Q: The target is a putative pre-16S rRNA nuclease from Flavobacteriales.

Target sequence: MSKILAIDFGLKRTGLALSDEGQLFAFGLKTIDSKTLMDELKVLVMKEKIVEIVIGEPKRLDASDSHITQNVRLLKEAVQKNFPEVTVNLLDERFTSKMASAVIAQSGLKKKSREQKGLIDTVSAAIILQDYLQTRIK

Starting nanobody: EVQLVESGGGQVETGGSLRLSCQASGSLLGLMAVAWFRQRPGKEREFVATIFILWGTTTYGSSVKGRFTISRDNAKSTVYLQMNSLKPEDTAVYYCYAKLVFGPSWGQGTQVTVSS

Predicted starting complex, target first:
């Protein structure tokens, strides 16, 4: 059917995850340099038949905006402009980094893989997306 | 890498029940999901049921909803598929599937045969 892409946006690195066509499972895709994000999206939206993009919105524990929150909102606007047929949503991700670290620690991934900084970003994107998919499973 | 070992397959009469087990080599808490798929004779592998470990939620394929129940025992690192009201069309090799972040691990499969 159609796929959902999740973006865990950071100022330097961005984690990506992609659903299956049935929107049941979320898979970590990769971590990229944030400067290349729009170019990557142009390829991914067409290749993977993406109909929805969800962007994690990092908020502080006290719910105040951070510097990255404004960048995420600007990203949403840019994606909507460049891909007008794609639905774009923001999701609260305040606790997904803790879940990502726990998943990595429990997963049996090789030590070398766990030490890569991009791994946490990719796992976080997968958890963001799987969490979003859970709101749609009945 | 996680290893999955299925057990509990066998032959059962129509209307009968069977419980499959899938034991994972590591903690279930390191998995995003554990699922069952099946391959019926002459057919493609098809989704049966899944449990999403971190969320505790379950989802079922339409052909088994209401008859099959997926559950887990974290202490034993085991996921179960309780199959009730079995029909001949449930005859298949049943595969355990563990969803990791990047890709799956598959078990070797266990045969279920439902006789008339």
């Amino acid at each position: 059917m159609s796929k959902i892409l999740a973006i865990d946006f950071g100022l330097k690195r961005t984690g990506l995850a992609l659903s299956d066509e049935g929107q049941l499972f979320a898979f970590g895709l990769k971590t990229i340099d944030s400067k290349t994000l729009m170019d990557e999206l142009k390829v991914l939206v067409m290749k993977e038949k993406i109909v929805e993009i969800v962007i994690g919105e990092p908020k502080r524990l006290d719910a105040s905006d951070s510097h990255i929150t404004q960048n995420v909102r600007l990203l949403k606007e840019a994606v909507q402009k460049n891909f007008p047929e794609v639905t774009v949503n923001l999701l609260d991700e305040r606790f997904t980094s803790k879940m990502a670290s726990a998943v990595i620690a429990q997963s049996g991934l090789k030590k070398k893989s766990r030490e890569q900084k991009g791994l946490i970003d990719t796992v976080s994107a997968a958890i963001i997306l799987q969490d979003y998919l859970q709101t749609r499973i009945k | 890498e996680v290893q999955l070992v299925e057990s509990g397959g066998g032959q059962v009469e129509t209307g009968g029940s069977l419980r499959l087990s899938c034991q994972a080599s590591g903690s279930l808490l390191g998995l995003m999901a554990v699922a069952w798929f099946r391959q019926r004779p002459g057919k493609e592998r098809e989704f049966v049921a899944t449990i999403f470990i971190l969320w505790g939620t379950t989802t079922y394929g339409s052909s088994v909803k209401g008859r099959f129940t997926i559950s887990r025992d974290n202490a034993k690192s085991t996921v179960y598929l309780q199959m009730n009201s079995l029909k001949p069309e449930d005859t298949a090799v049943y595969y355990c599937y563990a969803k990791l972040v990047f890709g799956p691990s598959w078990g070797q499969g266990t045969q279920v045969t439902v006789s008339s």

A: All structures and outcomes here are computed predictions, not measurements, and real binding may differ.

Q: Numbering each chain sequentially, binder Phe52 rests on target Leu24, Phe25, Gln130, Gln134 and Ile137, while binder Val101 touches target Val123 and pairs backbones with Gly28. Do Phe52Met and Val101Leu make a better binder?

A: No, a far worse one is predicted, with no reliable placement on the target. Losing the broad ring or reshaping CDR3 could be responsible.

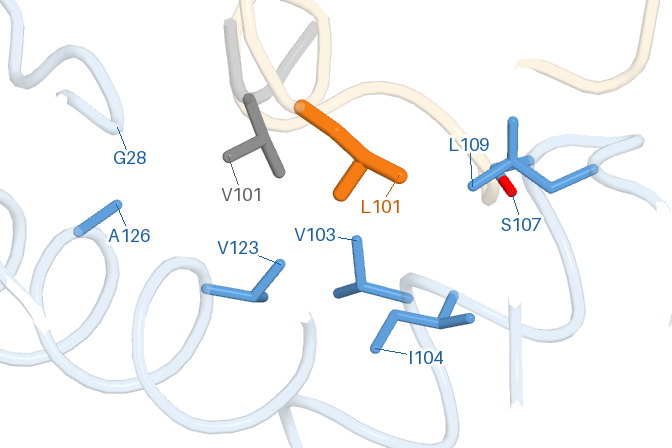
Val101Leu is shown near target Gly28, Val123 and Ala126, with the old side chain gray, the new one orange and target residues blue. The close-ups each come from a single predicted structure, whose polar contacts are dashed; the text goes by what most predictions agree on, which may be fewer bonds.

Q: Binder Met32 touches target Ala126, Ile127 and Gln130, and binder Leu54 touches target Met99 and Val103. Are Met32Ile and Leu54Thr likely to strengthen binding?

A: No, they are expected to weaken it greatly. No convincing complex forms, perhaps because shorter, beta-branched side chains cover these largely nonpolar helical patches poorly.

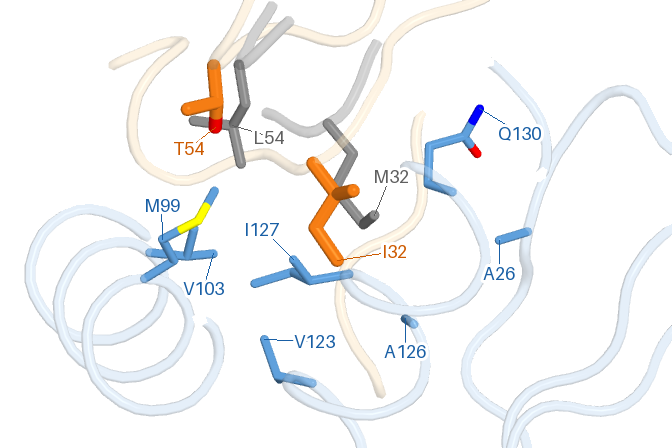
Met32Ile and Leu54Thr are shown with target Met99, Val103, Ala126, Ile127 and Gln130.

Q: Binder Phe102 lies against target Gly28, Leu119 and Thr122. Would binding be better or worse after Phe102Leu, plus Leu54Val at the target's Met99 and Val103 patch?

A: Neither, it is predicted to be similar, so the start remains the working design. Val54 keeps only target Met99, and two hydrogen bonds disappear elsewhere. Leu102 meets target Leu109 and Leu119, which may compensate.

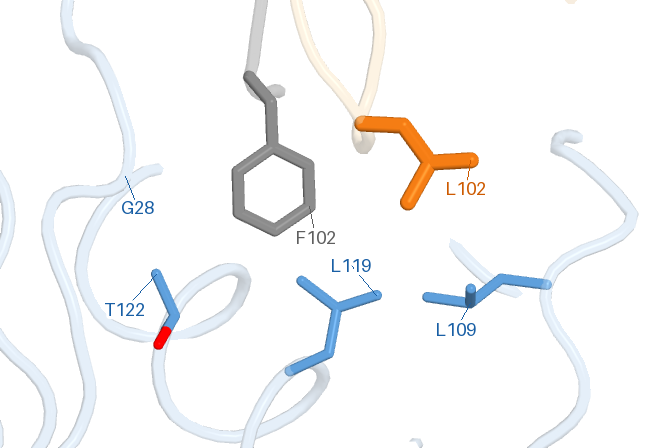
Phe102Leu is shown with target Gly28, Leu109, Leu119 and Thr122.

Q: Binder Leu29 contacts target Gln106, and binder Tyr97 contacts target Phe25. Do Leu29Phe and Tyr97Gly make the nanobody stickier?

A: No, far less sticky in the prediction, with no clear docking position. Glycine removes a ring from the interface and may loosen the base of CDR3, though either swap could be responsible.

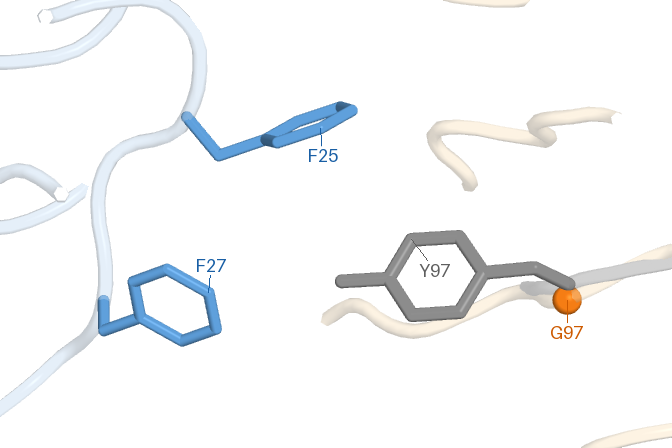
Tyr97Gly is shown near target Phe25 and Phe27, with the variant laid onto the earlier design's pose.

Q: Binder Ser27 hydrogen-bonds to target Gln106. Does Ser27Phe, with Phe52Trp beside target Phe25 and Gln130, make a better binder?

A: No, the modelled variant is far worse and cannot be placed reliably. Losing the serine hydroxyl while adding bulk to two loops may spoil the fit.

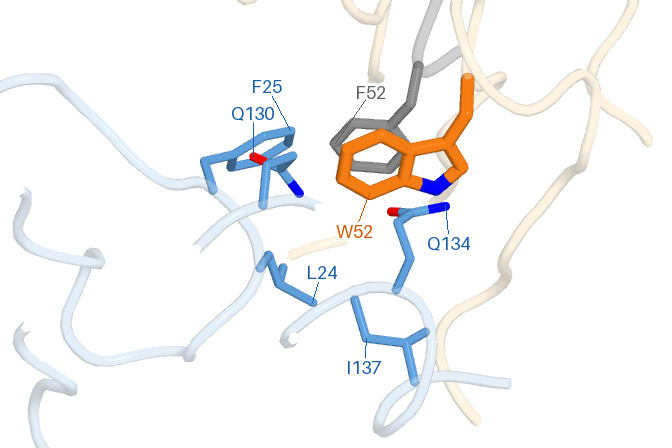
Phe52Trp is shown with target Leu24, Phe25, Gln130, Gln134 and Ile137.

Q: Binder Thr50 sits against target Phe25. Is Thr50Asn, with Phe102Met beside target Leu119, likely to strengthen binding?

A: No, it is predicted to weaken it. Asn50 still touches target Phe25, but Met102 finds no lasting contact, suggesting that a flexible chain settles there less readily than a ring.

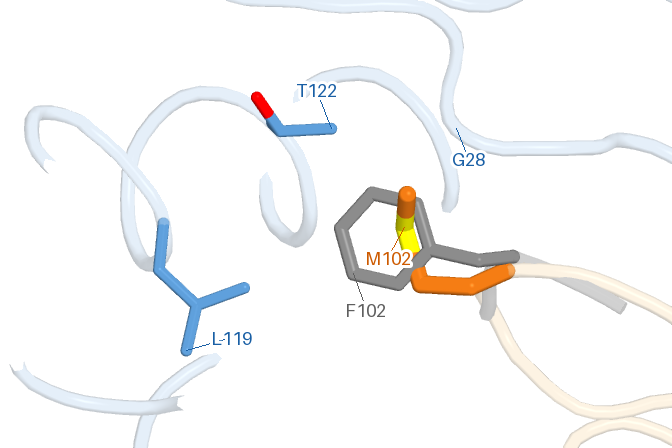
Phe102Met is shown with target Gly28, Leu119 and Thr122.

Q: Binder Gly30 grazes target Val103, Gln106 and Ser107, and binder Ala33 meets target Phe25. Is binding better or worse after Gly30Asp and Ala33Pro?

A: Much worse, according to the prediction, which yields no dependable arrangement. Both swaps restrict the backbone and might distort CDR1.

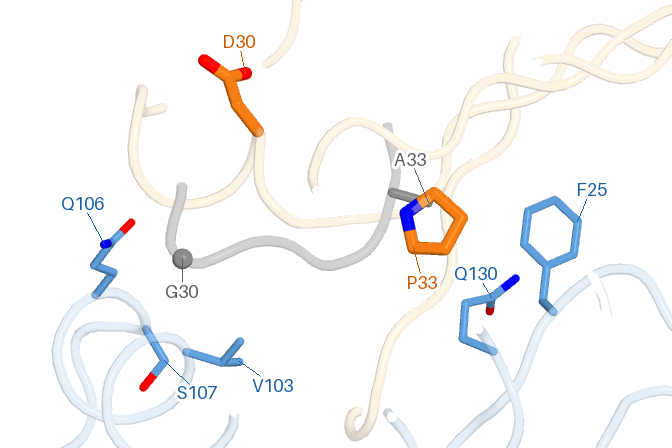
Ala33Pro and Gly30Asp are shown with target Phe25, Val103, Gln106 and Ser107.

Q: Do Ser27Phe and Leu54Met, changing the partners of target Gln106 and of Met99 and Val103, make the nanobody stickier?

A: No, it is expected to be less sticky. Met54 keeps both contacts, while Phe27 lies on target Ser107 and Gly108. The lost hydrogen bond is a plausible cost.

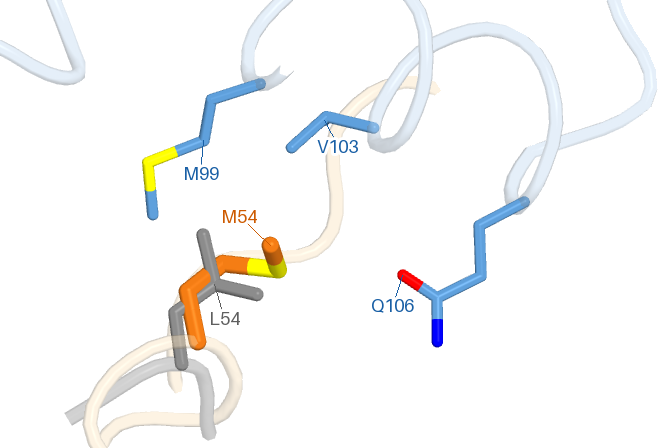
Leu54Met is shown with target Met99, Val103 and Gln106.

Q: Does Gly30Ala, where the binder skims target Gln106, together with Thr50Tyr at the target Phe25 contact, make a better binder?

A: No, a far worse one is predicted, with its placement uncertain. Tyrosine may be too large here, or CDR1 may need glycine's flexibility.

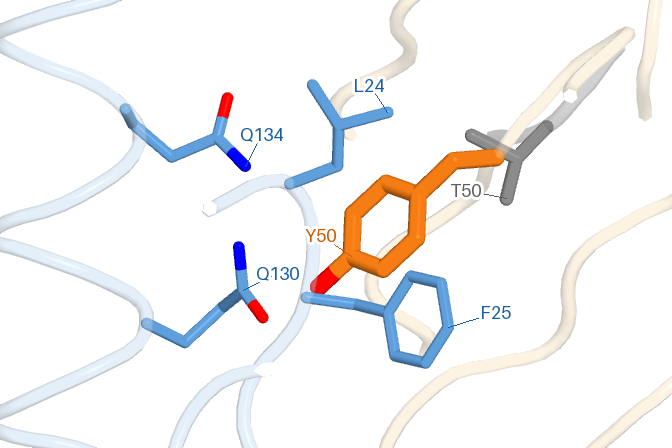
Thr50Tyr is shown with target Leu24, Phe25, Gln130 and Gln134.

Q: Is Ser27Phe, at the hydrogen bond to target Gln106, likely to strengthen binding alongside Leu54Ala, at target Met99 and Val103?

A: No, predicted binding weakens greatly. Phe27 leans on target Gln106 and Ala54 reaches only target Met99. The nanobody shifts, pulling its Phe52 off target Leu24 and Phe25. The otherwise identical Met54 variant suffers less, so reach at position 54 seems to matter.

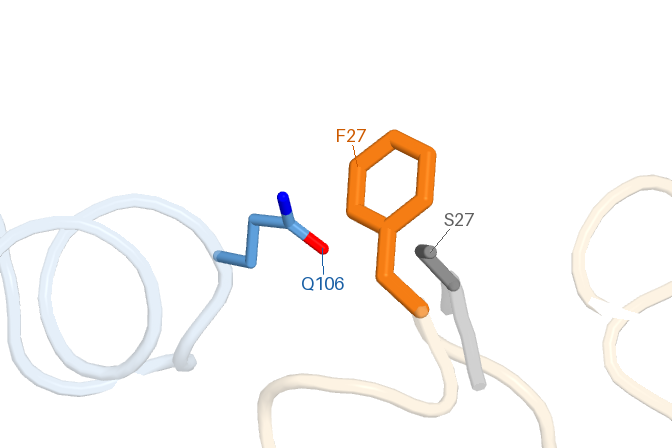
Ser27Phe is shown with target Gln106.

Q: Binder Lys99 lies along target Phe25 and Phe27 and hydrogen-bonds to the Ala26 backbone. Does Lys99Phe, with Ser27Phe at target Gln106, make the nanobody stickier?

A: No, less sticky as modelled. Phe99 keeps both aromatic neighbours, while the binder's Phe27 only brushes target Ser107. Each swap removes a hydrogen bond, which may explain the decline.

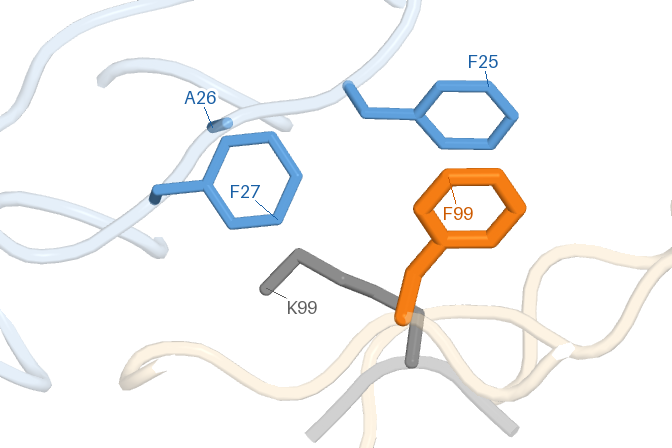
Lys99Phe is shown with target Phe25, Ala26 and Phe27.

Q: Do Gly30Leu, at the light contact with target Gln106, and Phe52His, between target Phe25 and Gln134, make a better binder?

A: No, the prediction is far worse and gives no trustworthy complex. Leucine may crowd CDR1, and histidine may be too polar to replace phenylalanine.

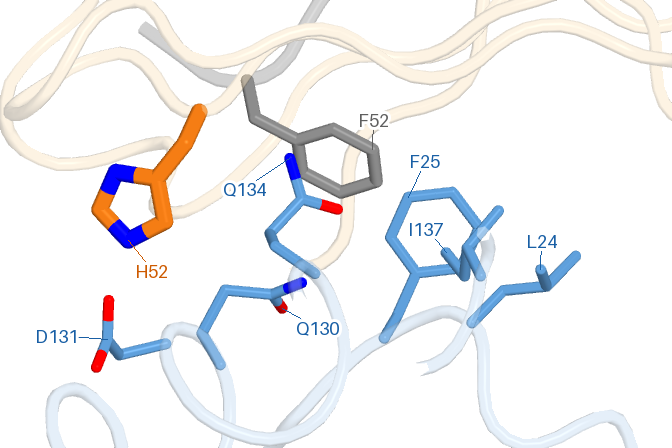
Phe52His is shown with target Leu24, Phe25, Gln130 and Gln134.

Q: Binder Thr57 hydrogen-bonds to target Gln134, and binder Leu29 rests on target Gln106. Are Leu29Pro and Thr57Leu likely to strengthen binding?

A: No, a large weakening is expected. Both new residues hardly reach the target, and binder Ser27 loses its hydrogen bond too. Leucine cannot replace threonine's hydroxyl, and proline may bend CDR1 away.

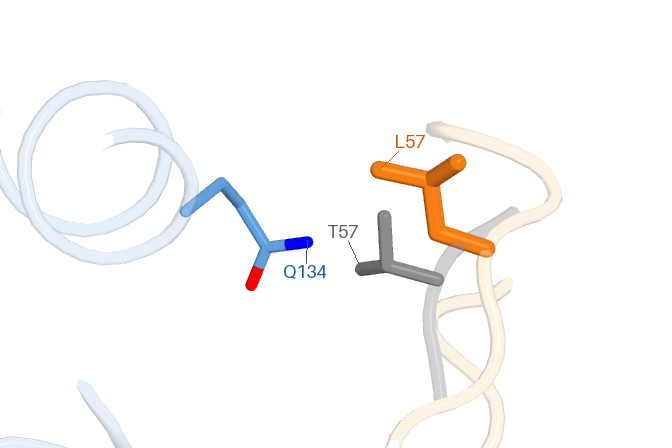
Thr57Leu is shown with target Gln134.

Q: Binder Pro104 has no lasting contact, while binder Phe52 bridges the target's Phe25 loop and Gln130 helix. Would binding be better or worse after Phe52Tyr and Pro104Glu?

A: Better, the prediction says, and this variant becomes the working design. Tyr52 hydrogen-bonds to the target's Leu24 backbone while keeping Phe25, Gln130 and Gln134. Glu104 just grazes target Phe27, and binder Ala35 and Phe37 now meet target Phe25. Adding a hydroxyl while preserving the ring plausibly helps, though either swap could contribute.

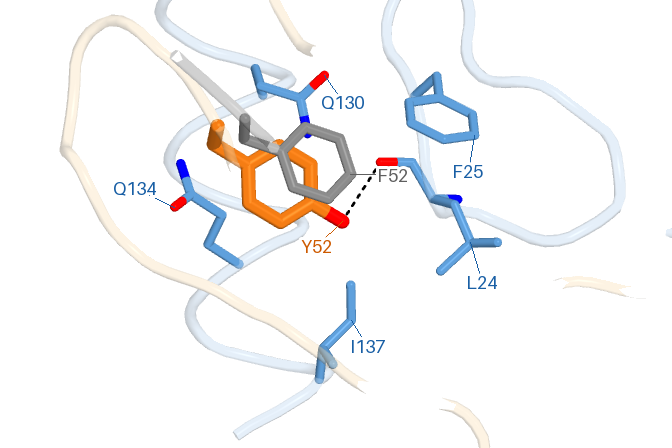
Phe52Tyr is shown with target Leu24, Phe25, Gln130, Gln134 and Ile137.

Q: Do Tyr52Trp and Glu104Gln, at those contacts with target Leu24 and Phe27, make the working design stickier?

A: No, it is predicted to be less sticky. Gln104 settles against target Phe27, and Trp52 touches target Leu24 without the hydrogen bond. Several CDR1 contacts also vanish, perhaps because the larger ring alters the seating.

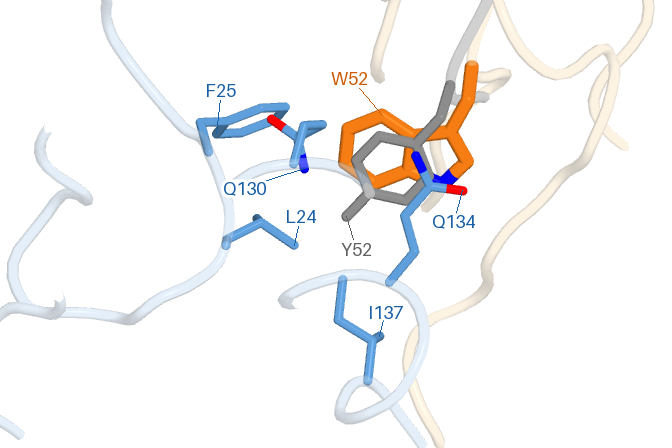
Tyr52Trp is shown with target Leu24, Phe25, Gln130 and Gln134.

Q: Binder Gly103 has no stable partner, and binder Lys99 engages target Phe25, Ala26 and Phe27. Is binding better or worse after Lys99Asn and Gly103Ser?

A: Better, as modelled, so both swaps join the working design. Asn99 keeps target Phe25 and the Ala26 backbone bond, and Ser103 lightly touches target Phe27. Binder Phe102 gains target Val123, although binder Tyr52 loses target Phe25. A shorter hydrogen-bonding side chain or a less flexible CDR3 may help, but their effects cannot be separated.

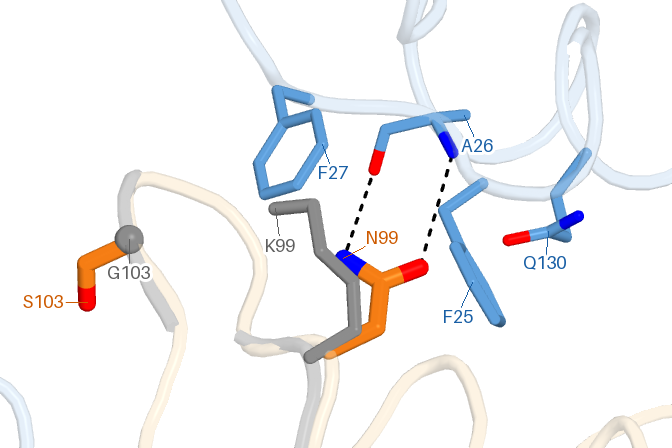
Lys99Asn and Gly103Ser are shown with target Phe25, Ala26, Phe27 and Gln130.

Q: Which design is best overall?

A: The one carrying Phe52Tyr, Lys99Asn, Gly103Ser and Pro104Glu. It is predicted to bind far better than the start, with a confidently modelled interface.

Its sequence: EVQLVESGGGQVETGGSLRLSCQASGSLLGLMAVAWFRQRPGKEREFVATIYILWGTTTYGSSVKGRFTISRDNAKSTVYLQMNSLKPEDTAVYYCYANLVFSESWGQGTQVTVSS

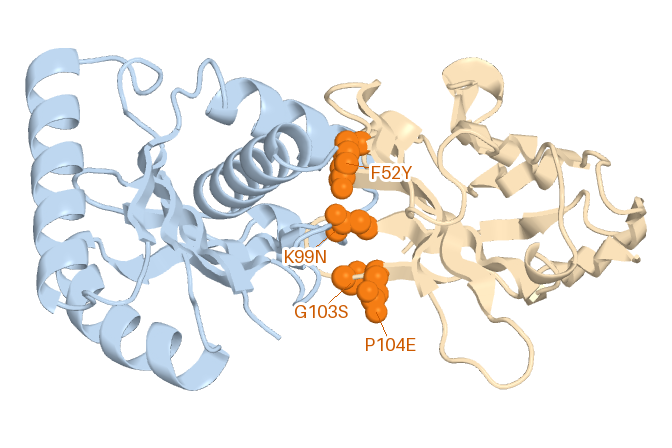
The final complex is shown with the target pale blue, the binder pale orange and side chains that differ from the start as orange spheres.

Q: What does this target want from a binder?

A: The predictions favor surrounding target Phe25 with binder Ala33, Ala35, Phe37, Thr50, Tyr97 and Asn99. They also favor hydrogen bonds to the nearby target backbone: from Tyr52 to target Leu24, from Asn99 to target Ala26, and from the Val101 backbone to target Gly28.

On the target's helices, they favor sizeable nonpolar binder side chains at Leu29, Met32, Leu54, Trp55 and Phe102, with hydrogen bonds from binder Ser27, Trp55 and Thr57 to target Gln106, Asp131 and Gln134. Binder Ser103 and Glu104 accompany the gains but make little contact.

They disfavor replacing the binder's hydrogen-bonding side chains with greasy ones, putting proline in CDR1, enlarging Gly30 or Thr50, cutting Leu54 to alanine or Tyr97 to glycine, and using methionine, histidine or tryptophan at position 52. Because the swaps come in pairs, most of these single-position lessons remain inferences.